Q: The target is a nucleotidyltransferase domain-containing protein from an unclassified Hydrogenobacter: MRAIISCNGAKLIYIRKDELLSFLKDLAESMKSELEGVSEVYLFGSLAKGEERGLSDVDLLVVVREKLDRSNFWKVYREIFNFVADRLKMDFDLVVVEESKKEETLRRLGAYLLISKT

The starting nanobody, numbered sequentially, is: EVQLVESGGGLVQPGGSLRLSCAASGFSLDDFRMAWFRQAPGKEREFVAESRFLSQRSYGASVVGRFTMSRDDSKNTVYLQMNSLRAEDTAVYYCAAVDDEGPGHPHDYWGQGTLVTVSS

Computed backbone of the complex, before any changes:
Amino acid sequence: MRAIISCNGAKLIYIRKDELLSFLKDLAESMKSELEGVSEVYLFGSLAKGEERGLSDVDLLVVVREKLDRSNFWKVYREIFNFVADRLKMDFDLVVVEESKKEETLRRLGAYLLISKT
Amino acid sequence: EVQLVESGGGLVQPGGSLRLSCAASGFSLDDFRMAWFRQAPGKEREFVAESRFLSQRSYGASVVGRFTMSRDDSKNTVYLQMNSLRAEDTAVYYCAAVDDEGPGHPHDYWGQGTLVTVSS
Repeated sequence: MRAIISCNGAKLIYIRKDELLSFLKDLAESMKSELEGVSEVYLFGSLAKGEERGLSDVDLLVVVREKLDRSNFWKVYREIFNFVADRLKMDFDLVVVEESKKEETLRRLGAYLLISKT
Repeated sequence: EVQLVESGGGLVQPGGSLRLSCAASGFSLDDFRMAWFRQAPGKEREFVAESRFLSQRSYGASVVGRFTMSRDDSKNTVYLQMNSLRAEDTAVYYCAAVDDEGPGHPHDYWGQGTLVTVSS
């Protein structure tokens, strides 16, 4: 598996779509394995639609088992954000939701792809 | 010495757009995670968006796909582009510079807020 590299934040390295998707699936499984509260990971946006041109942003939705409220949101969110940022060295958009909001969120996103194993 | 000054709020019709600006002084944008929050009357403050350098961003589920956060380091300014506005987006919007622990810490800095009203 090729690493995704962004040198000093100024340079993005092109990789093939199938390599990026394989890496993202591995990232999703590592996330579920290492972050106990993560239940599902979805890709959305242009990569999920197959409409990418050149280098596309990675758009991830992470579903967590805990209900999210003021007391735990930042801890859960930051743990997931940092996990992704440490491993995926490119631009990304991240959304974190609890299971009860998953269906509404997926409807709003339109096209999506479950990338974590069932 | 540290200041965050929001601008760009106003009255807009549903489906419209606004761009909020947050001019920072007294620190570099690279020193903090820059974020937008909003608070509607009678409701708790809600996370809207956060940006880290390298354009690594996060959005609240209610705004994803409609709002885009960006920054201009040469102007020490962050932006929130709000598209497809809805009545439920009516709130005071706050720019914040927050540390890695999240909001509510003594080292957080907040702007005064700018009012966005979405009304027909």

A: All structures and outcomes here are computed predictions, with no measurements behind them.

Q: What happens with the binder's Ser55 to Gly, Gln56 to Lys and Ser58 to Leu?

A: The modelled interface deteriorates sharply, and no reliable binding mode emerges. Originally these CDR2 residues touch the target's Asp91, Phe92, and Tyr77, Phe81 and Leu94, respectively. Leucine may crowd the serine's site, but the replacements' effects cannot be separated.

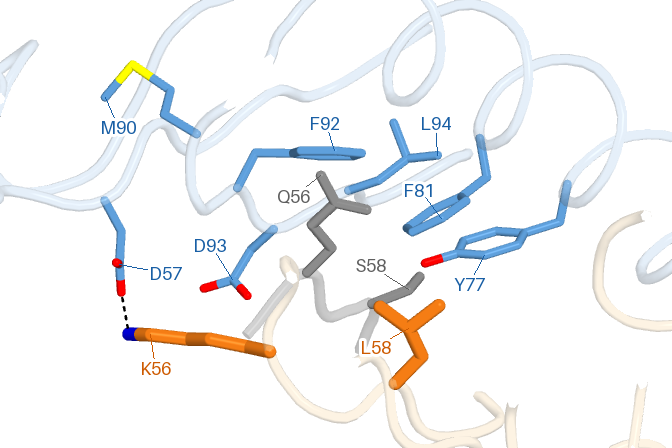
Gln56 to Lys and Ser58 to Leu near the target's Tyr77, Phe81 and Phe92, with old side chains gray, new ones orange and target residues blue. Each close-up shows one of several predicted models, with close polar atoms joined by dashes; the text counts only contacts that most of the models share.

Q: And Gln56 to Lys alone?

A: It is predicted to be strongly deleterious. Lysine keeps glutamine's contact with the target's Phe92, reaches Ala85 and hydrogen-bonds to the Leu88 and Met90 backbone. These gains do not explain the decline, though a charge may be costly in such nonpolar surroundings.

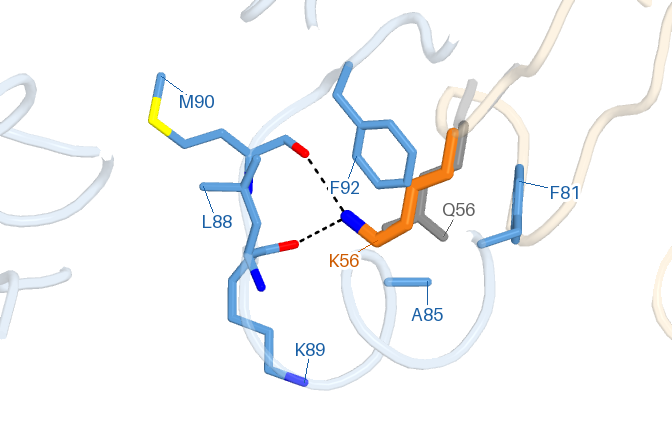
Gln56 to Lys with the target's Ala85, Leu88, Met90 and Phe92.

Q: What about Ser58 to Tyr, with Asp99 to Glu and Pro103 to Arg in CDR3?

A: Together they are predicted to be very damaging, leaving the binder without a dependable placement. Asp99's backbone originally bonds to the target's Arg78, while Pro103 makes no lasting contact. Tyrosine may be too large for position 58, although that is not tested alone.

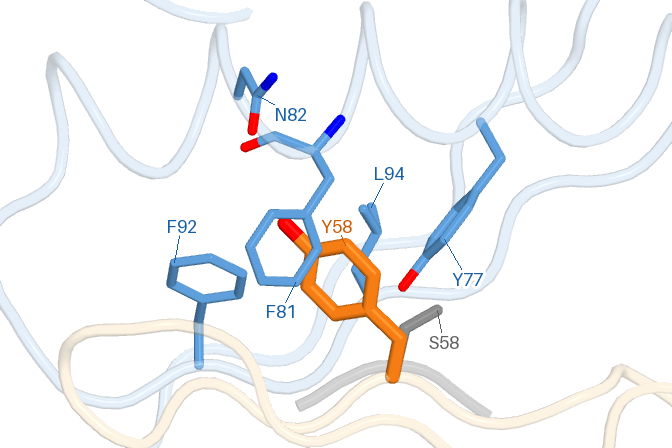
Ser58 to Tyr, overlaid on the reference pose, with the target's Tyr77, Phe81 and Leu94.

Q: How does Tyr59 to Lys fare?

A: The binder is predicted to bind far more weakly, with no trustworthy pose. This CDR2 tyrosine lies against the target's Asp93 and pairs backbones with Leu94. Lysine could complement the aspartate's charge, so the ring's shape probably matters more.

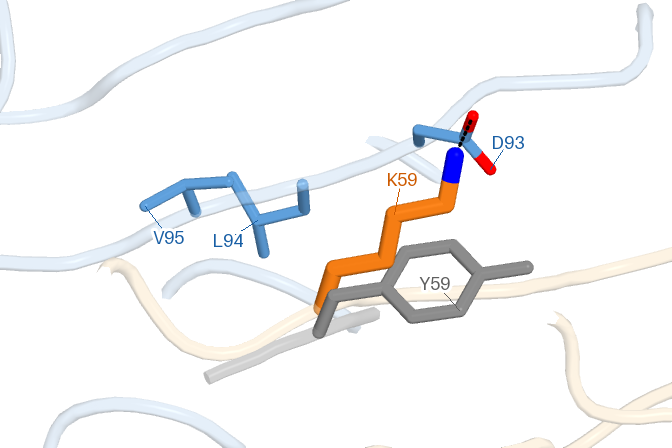
Tyr59 to Lys beside the target's Asp93, Leu94 and Val95.

Q: What does His105 to Tyr do in CDR3?

A: The modelled interface improves, and this design becomes the reference. Histidine has no stable contact, whereas tyrosine rests against the target's Trp74, and the binder's Gly104 backbone gains a hydrogen bond to the target's Arg78. The larger ring plausibly anchors the loop on this helix.

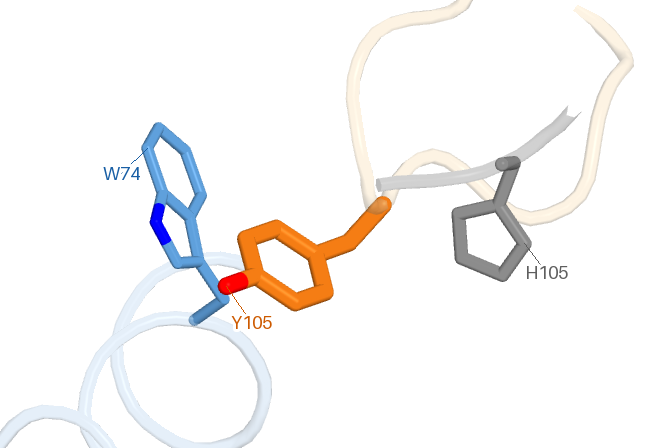
His105 to Tyr near the target's Trp74, with the old binder overlaid on the new pose.

Q: Next come Ser55 to Gly, Gln56 to Arg and His107 to Tyr. What follows?

A: The combination is predicted to be highly deleterious, and the pose becomes uncertain. In the reference, positions 55 and 56 engage the target's Phe92, and His107 in CDR3 touches Trp74. Given the lysine result, the positive charge at 56 is a suspect.

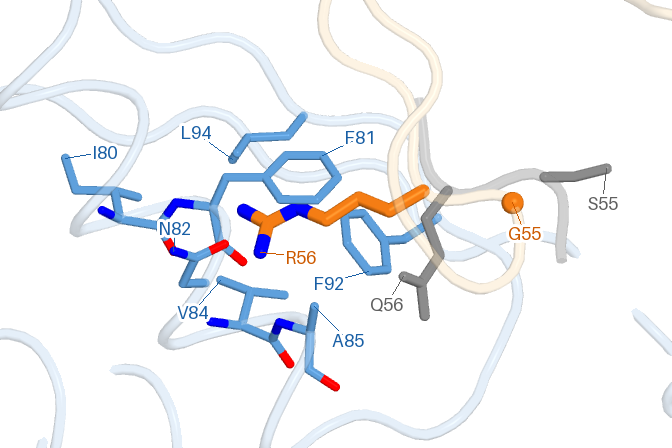
Gln56 to Arg and Ser55 to Gly, overlaid on the reference pose, near the target's Phe81, Ala85 and Phe92.

Q: And Phe53 to Asn in CDR2, with Ser55 to Gly and His107 to Tyr?

A: This set is predicted to be advantageous, and all three carry forward into the new reference. Neither residue at 53 makes steady contact. Glycine gives up the target's Asp91 but keeps the backbone bond to Phe92. Tyr107 stays against Trp74 and adds a hydrogen bond to Arg78, a plausible but unisolated source of the gain.

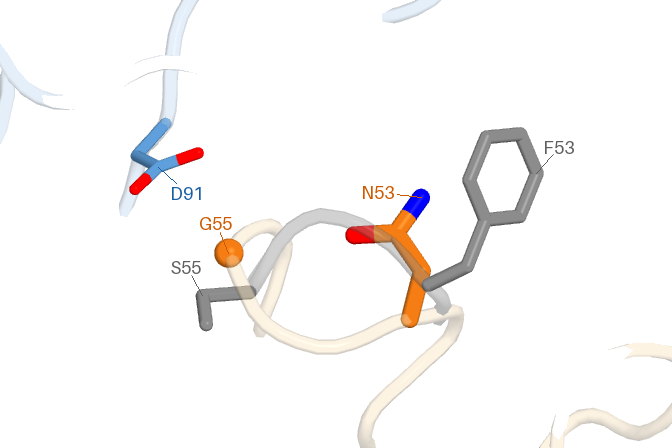
Ser55 to Gly and Phe53 to Asn, with the target's Asp91.

Q: What about Gln56 to Asp, Tyr105 to Met and Tyr107 to Asp?

A: The modelled interface deteriorates severely, yielding no credible arrangement. The step removes both tyrosine rings from the target's Trp74 and the glutamine that now bonds to the Met90 backbone. Any of these losses could contribute.

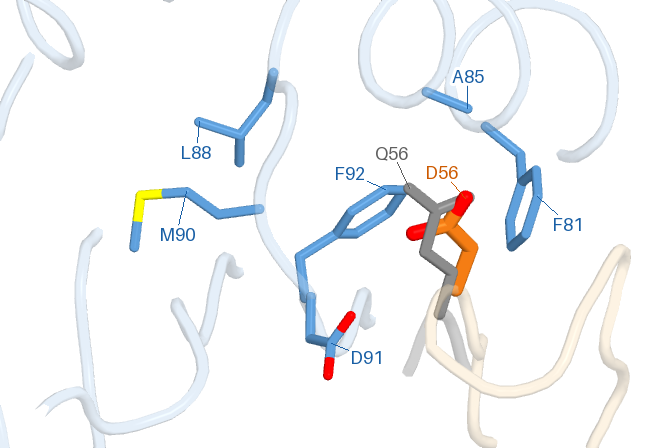
Gln56 to Asp near the target's Met90, Asp91 and Phe92.

Q: How about Arg33 to Ile in CDR1, Gly55 to Tyr and Pro106 to Gly?

A: Much weaker binding is predicted. Tyr55 adds contacts with the target's Asn8, Gly9 and Asp91, but Ile33 loses arginine's hydrogen bond to Asn82 and only grazes Arg78. Gly106 loses proline's contact with Trp74 and its backbone bond to Arg78. The losses along the helix may outweigh the gains.

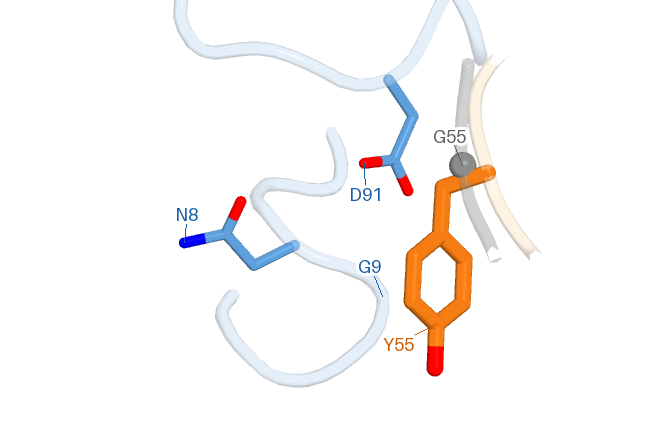
Gly55 to Tyr with the target's Asn8, Gly9 and Asp91.

Q: What does Tyr105 to Val give?

A: It is predicted to be very damaging, and the binder finds no convincing position. Short, branched valine probably cannot cover the target's Trp74 as tyrosine does.

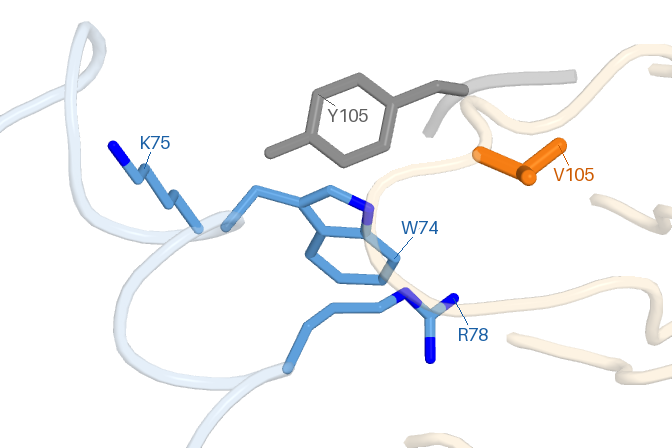
Tyr105 to Val near the target's Trp74, Lys75 and Arg78.

Q: How does Gln56 to Lys behave in the present reference?

A: It is predicted to be deleterious, though less drastically than before. Lysine touches the target's Ala85 and Phe92 but lacks glutamine's bond to the Met90 backbone, and the binder's Tyr107 loses its bond to Arg78. Both backgrounds suggest that the neutral amide suits this site better.

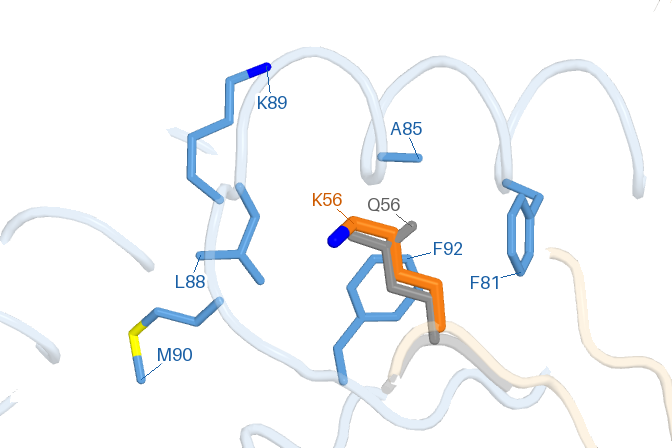
Gln56 to Lys near the target's Ala85, Met90 and Phe92.

Q: And Tyr107 to Trp?

A: The modelled interface deteriorates greatly. Tryptophan still meets the target's Trp74 but loses the hydrogen bond to Arg78, suggesting that tyrosine's hydroxyl matters. Other bonds shift too: the binder's Arg52 replaces Arg33 at the target's Asn82, and Gln56 switches from Met90 to Leu88.

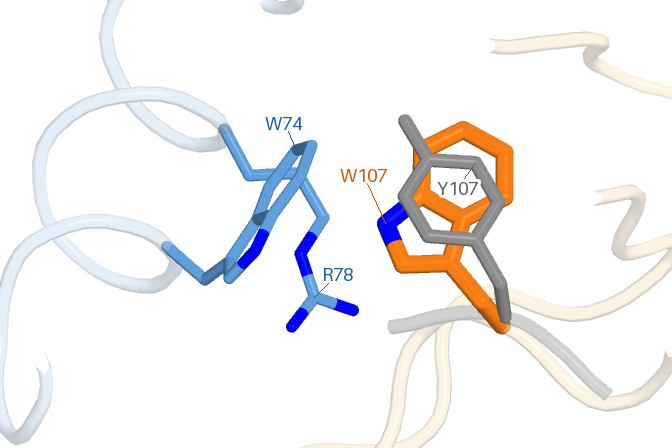
Tyr107 to Trp with the target's Trp74 and Arg78.

Q: What happens with Arg57 to Trp in CDR2?

A: The variant is predicted to bind much more weakly. Backbone pairing with the target's Phe92 and Leu94 survives, but the salt bridges to its Asp57 and Asp93 vanish, as does Gln56's bond to Met90. This acidic patch appears to need a positive partner.

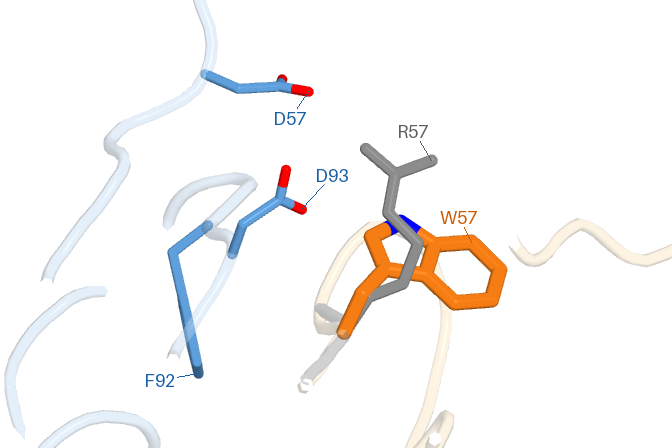
The binder's Arg57 to Trp near the target's Asp57, Phe92 and Asp93.

Q: What about Pro106 to Ala?

A: That is predicted to be strongly damaging. Alanine only brushes the target's Trp74, where proline sits snugly, and the backbone bond to Arg78 disappears. Proline's ring likely both fills space and shapes CDR3.

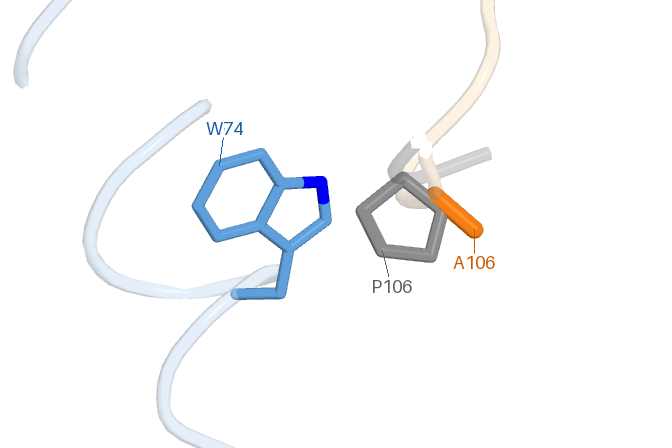
Pro106 to Ala beside the target's Trp74.

Q: And Leu54 to Glu, Arg57 to Leu and Tyr59 to Trp, all in CDR2?

A: The modelled interface deteriorates heavily, with no reliable pose. In the reference, Leu54 touches the target's Gly9, while Arg57 and Tyr59 both meet its Asp93. Removing a positive charge and adding a negative one probably suits this acidic region poorly, though no single cause is established.

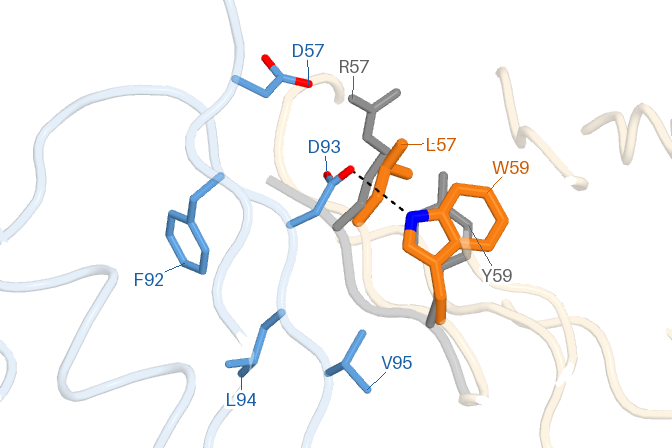
Arg57 to Leu and Tyr59 to Trp near the target's Asp57, Asp93 and Leu94.

Q: What comes of Arg33 to Met, Glu50 to Trp and Val98 to Trp?

A: The trio is predicted to be highly deleterious. Trp50 in CDR2 and Trp98 in CDR3 both contact the target's Trp74 and Arg78, but Glu50's salt bridge to Arg78 and hydrogen bond to Tyr77 are gone. Met33 loses steady contact, and Tyr107 no longer bonds to Arg78. Bulk seems a poor substitute for these polar interactions.

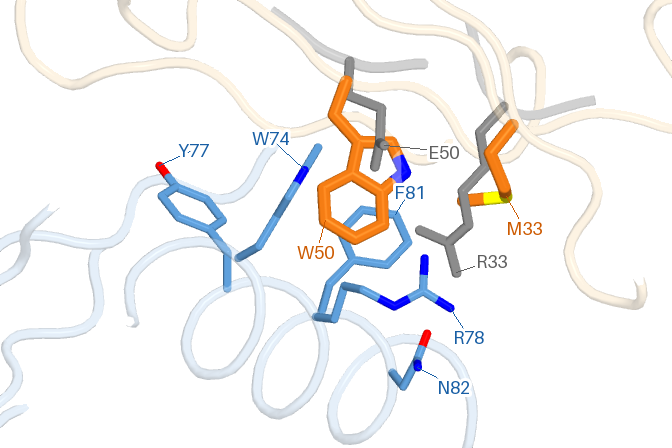
Glu50 to Trp and Arg33 to Met near the target's Trp74, Tyr77, Arg78 and Asn82.

Q: Which design is best overall?

A: The one carrying Phe53 to Asn, Ser55 to Gly, His105 to Tyr and His107 to Tyr, whose confidently modelled interface improves greatly on the start: EVQLVESGGGLVQPGGSLRLSCAASGFSLDDFRMAWFRQAPGKEREFVAESRNLGQRSYGASVVGRFTMSRDDSKNTVYLQMNSLRAEDTAVYYCAAVDDEGPGYPYDYWGQGTLVTVSS

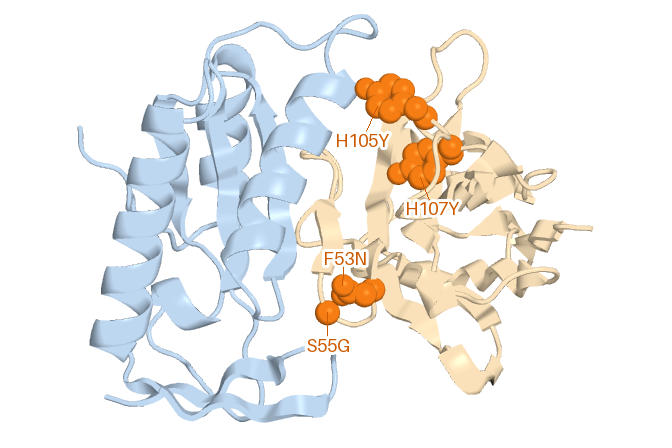
The whole final complex, with the target pale blue, the binder pale orange and side chains that differ from the start as orange spheres.

Q: What does this target want from a binder?

A: The predictions favor covering the target's Trp74 with rings: the binder's Tyr105, Pro106 and Tyr107, alongside framework Phe37 and Phe47, which are never varied. They also favor polar partners on that helix, with the binder's Glu50 and Tyr107 engaging Arg78, and Arg33 reaching Asn82.

Along the target's Phe92 to Leu94 strand, they favor backbone pairing with CDR2, neutral glutamine at binder position 56, arginine at 57 for the aspartates, and tyrosine at 59. Small residues at 55 and 58 also seem suitable, on evidence from combined replacements only.

They disfavor charge at 56, smaller side chains at 105 or 106, and trading salt bridges or hydrogen bonds for hydrophobic bulk.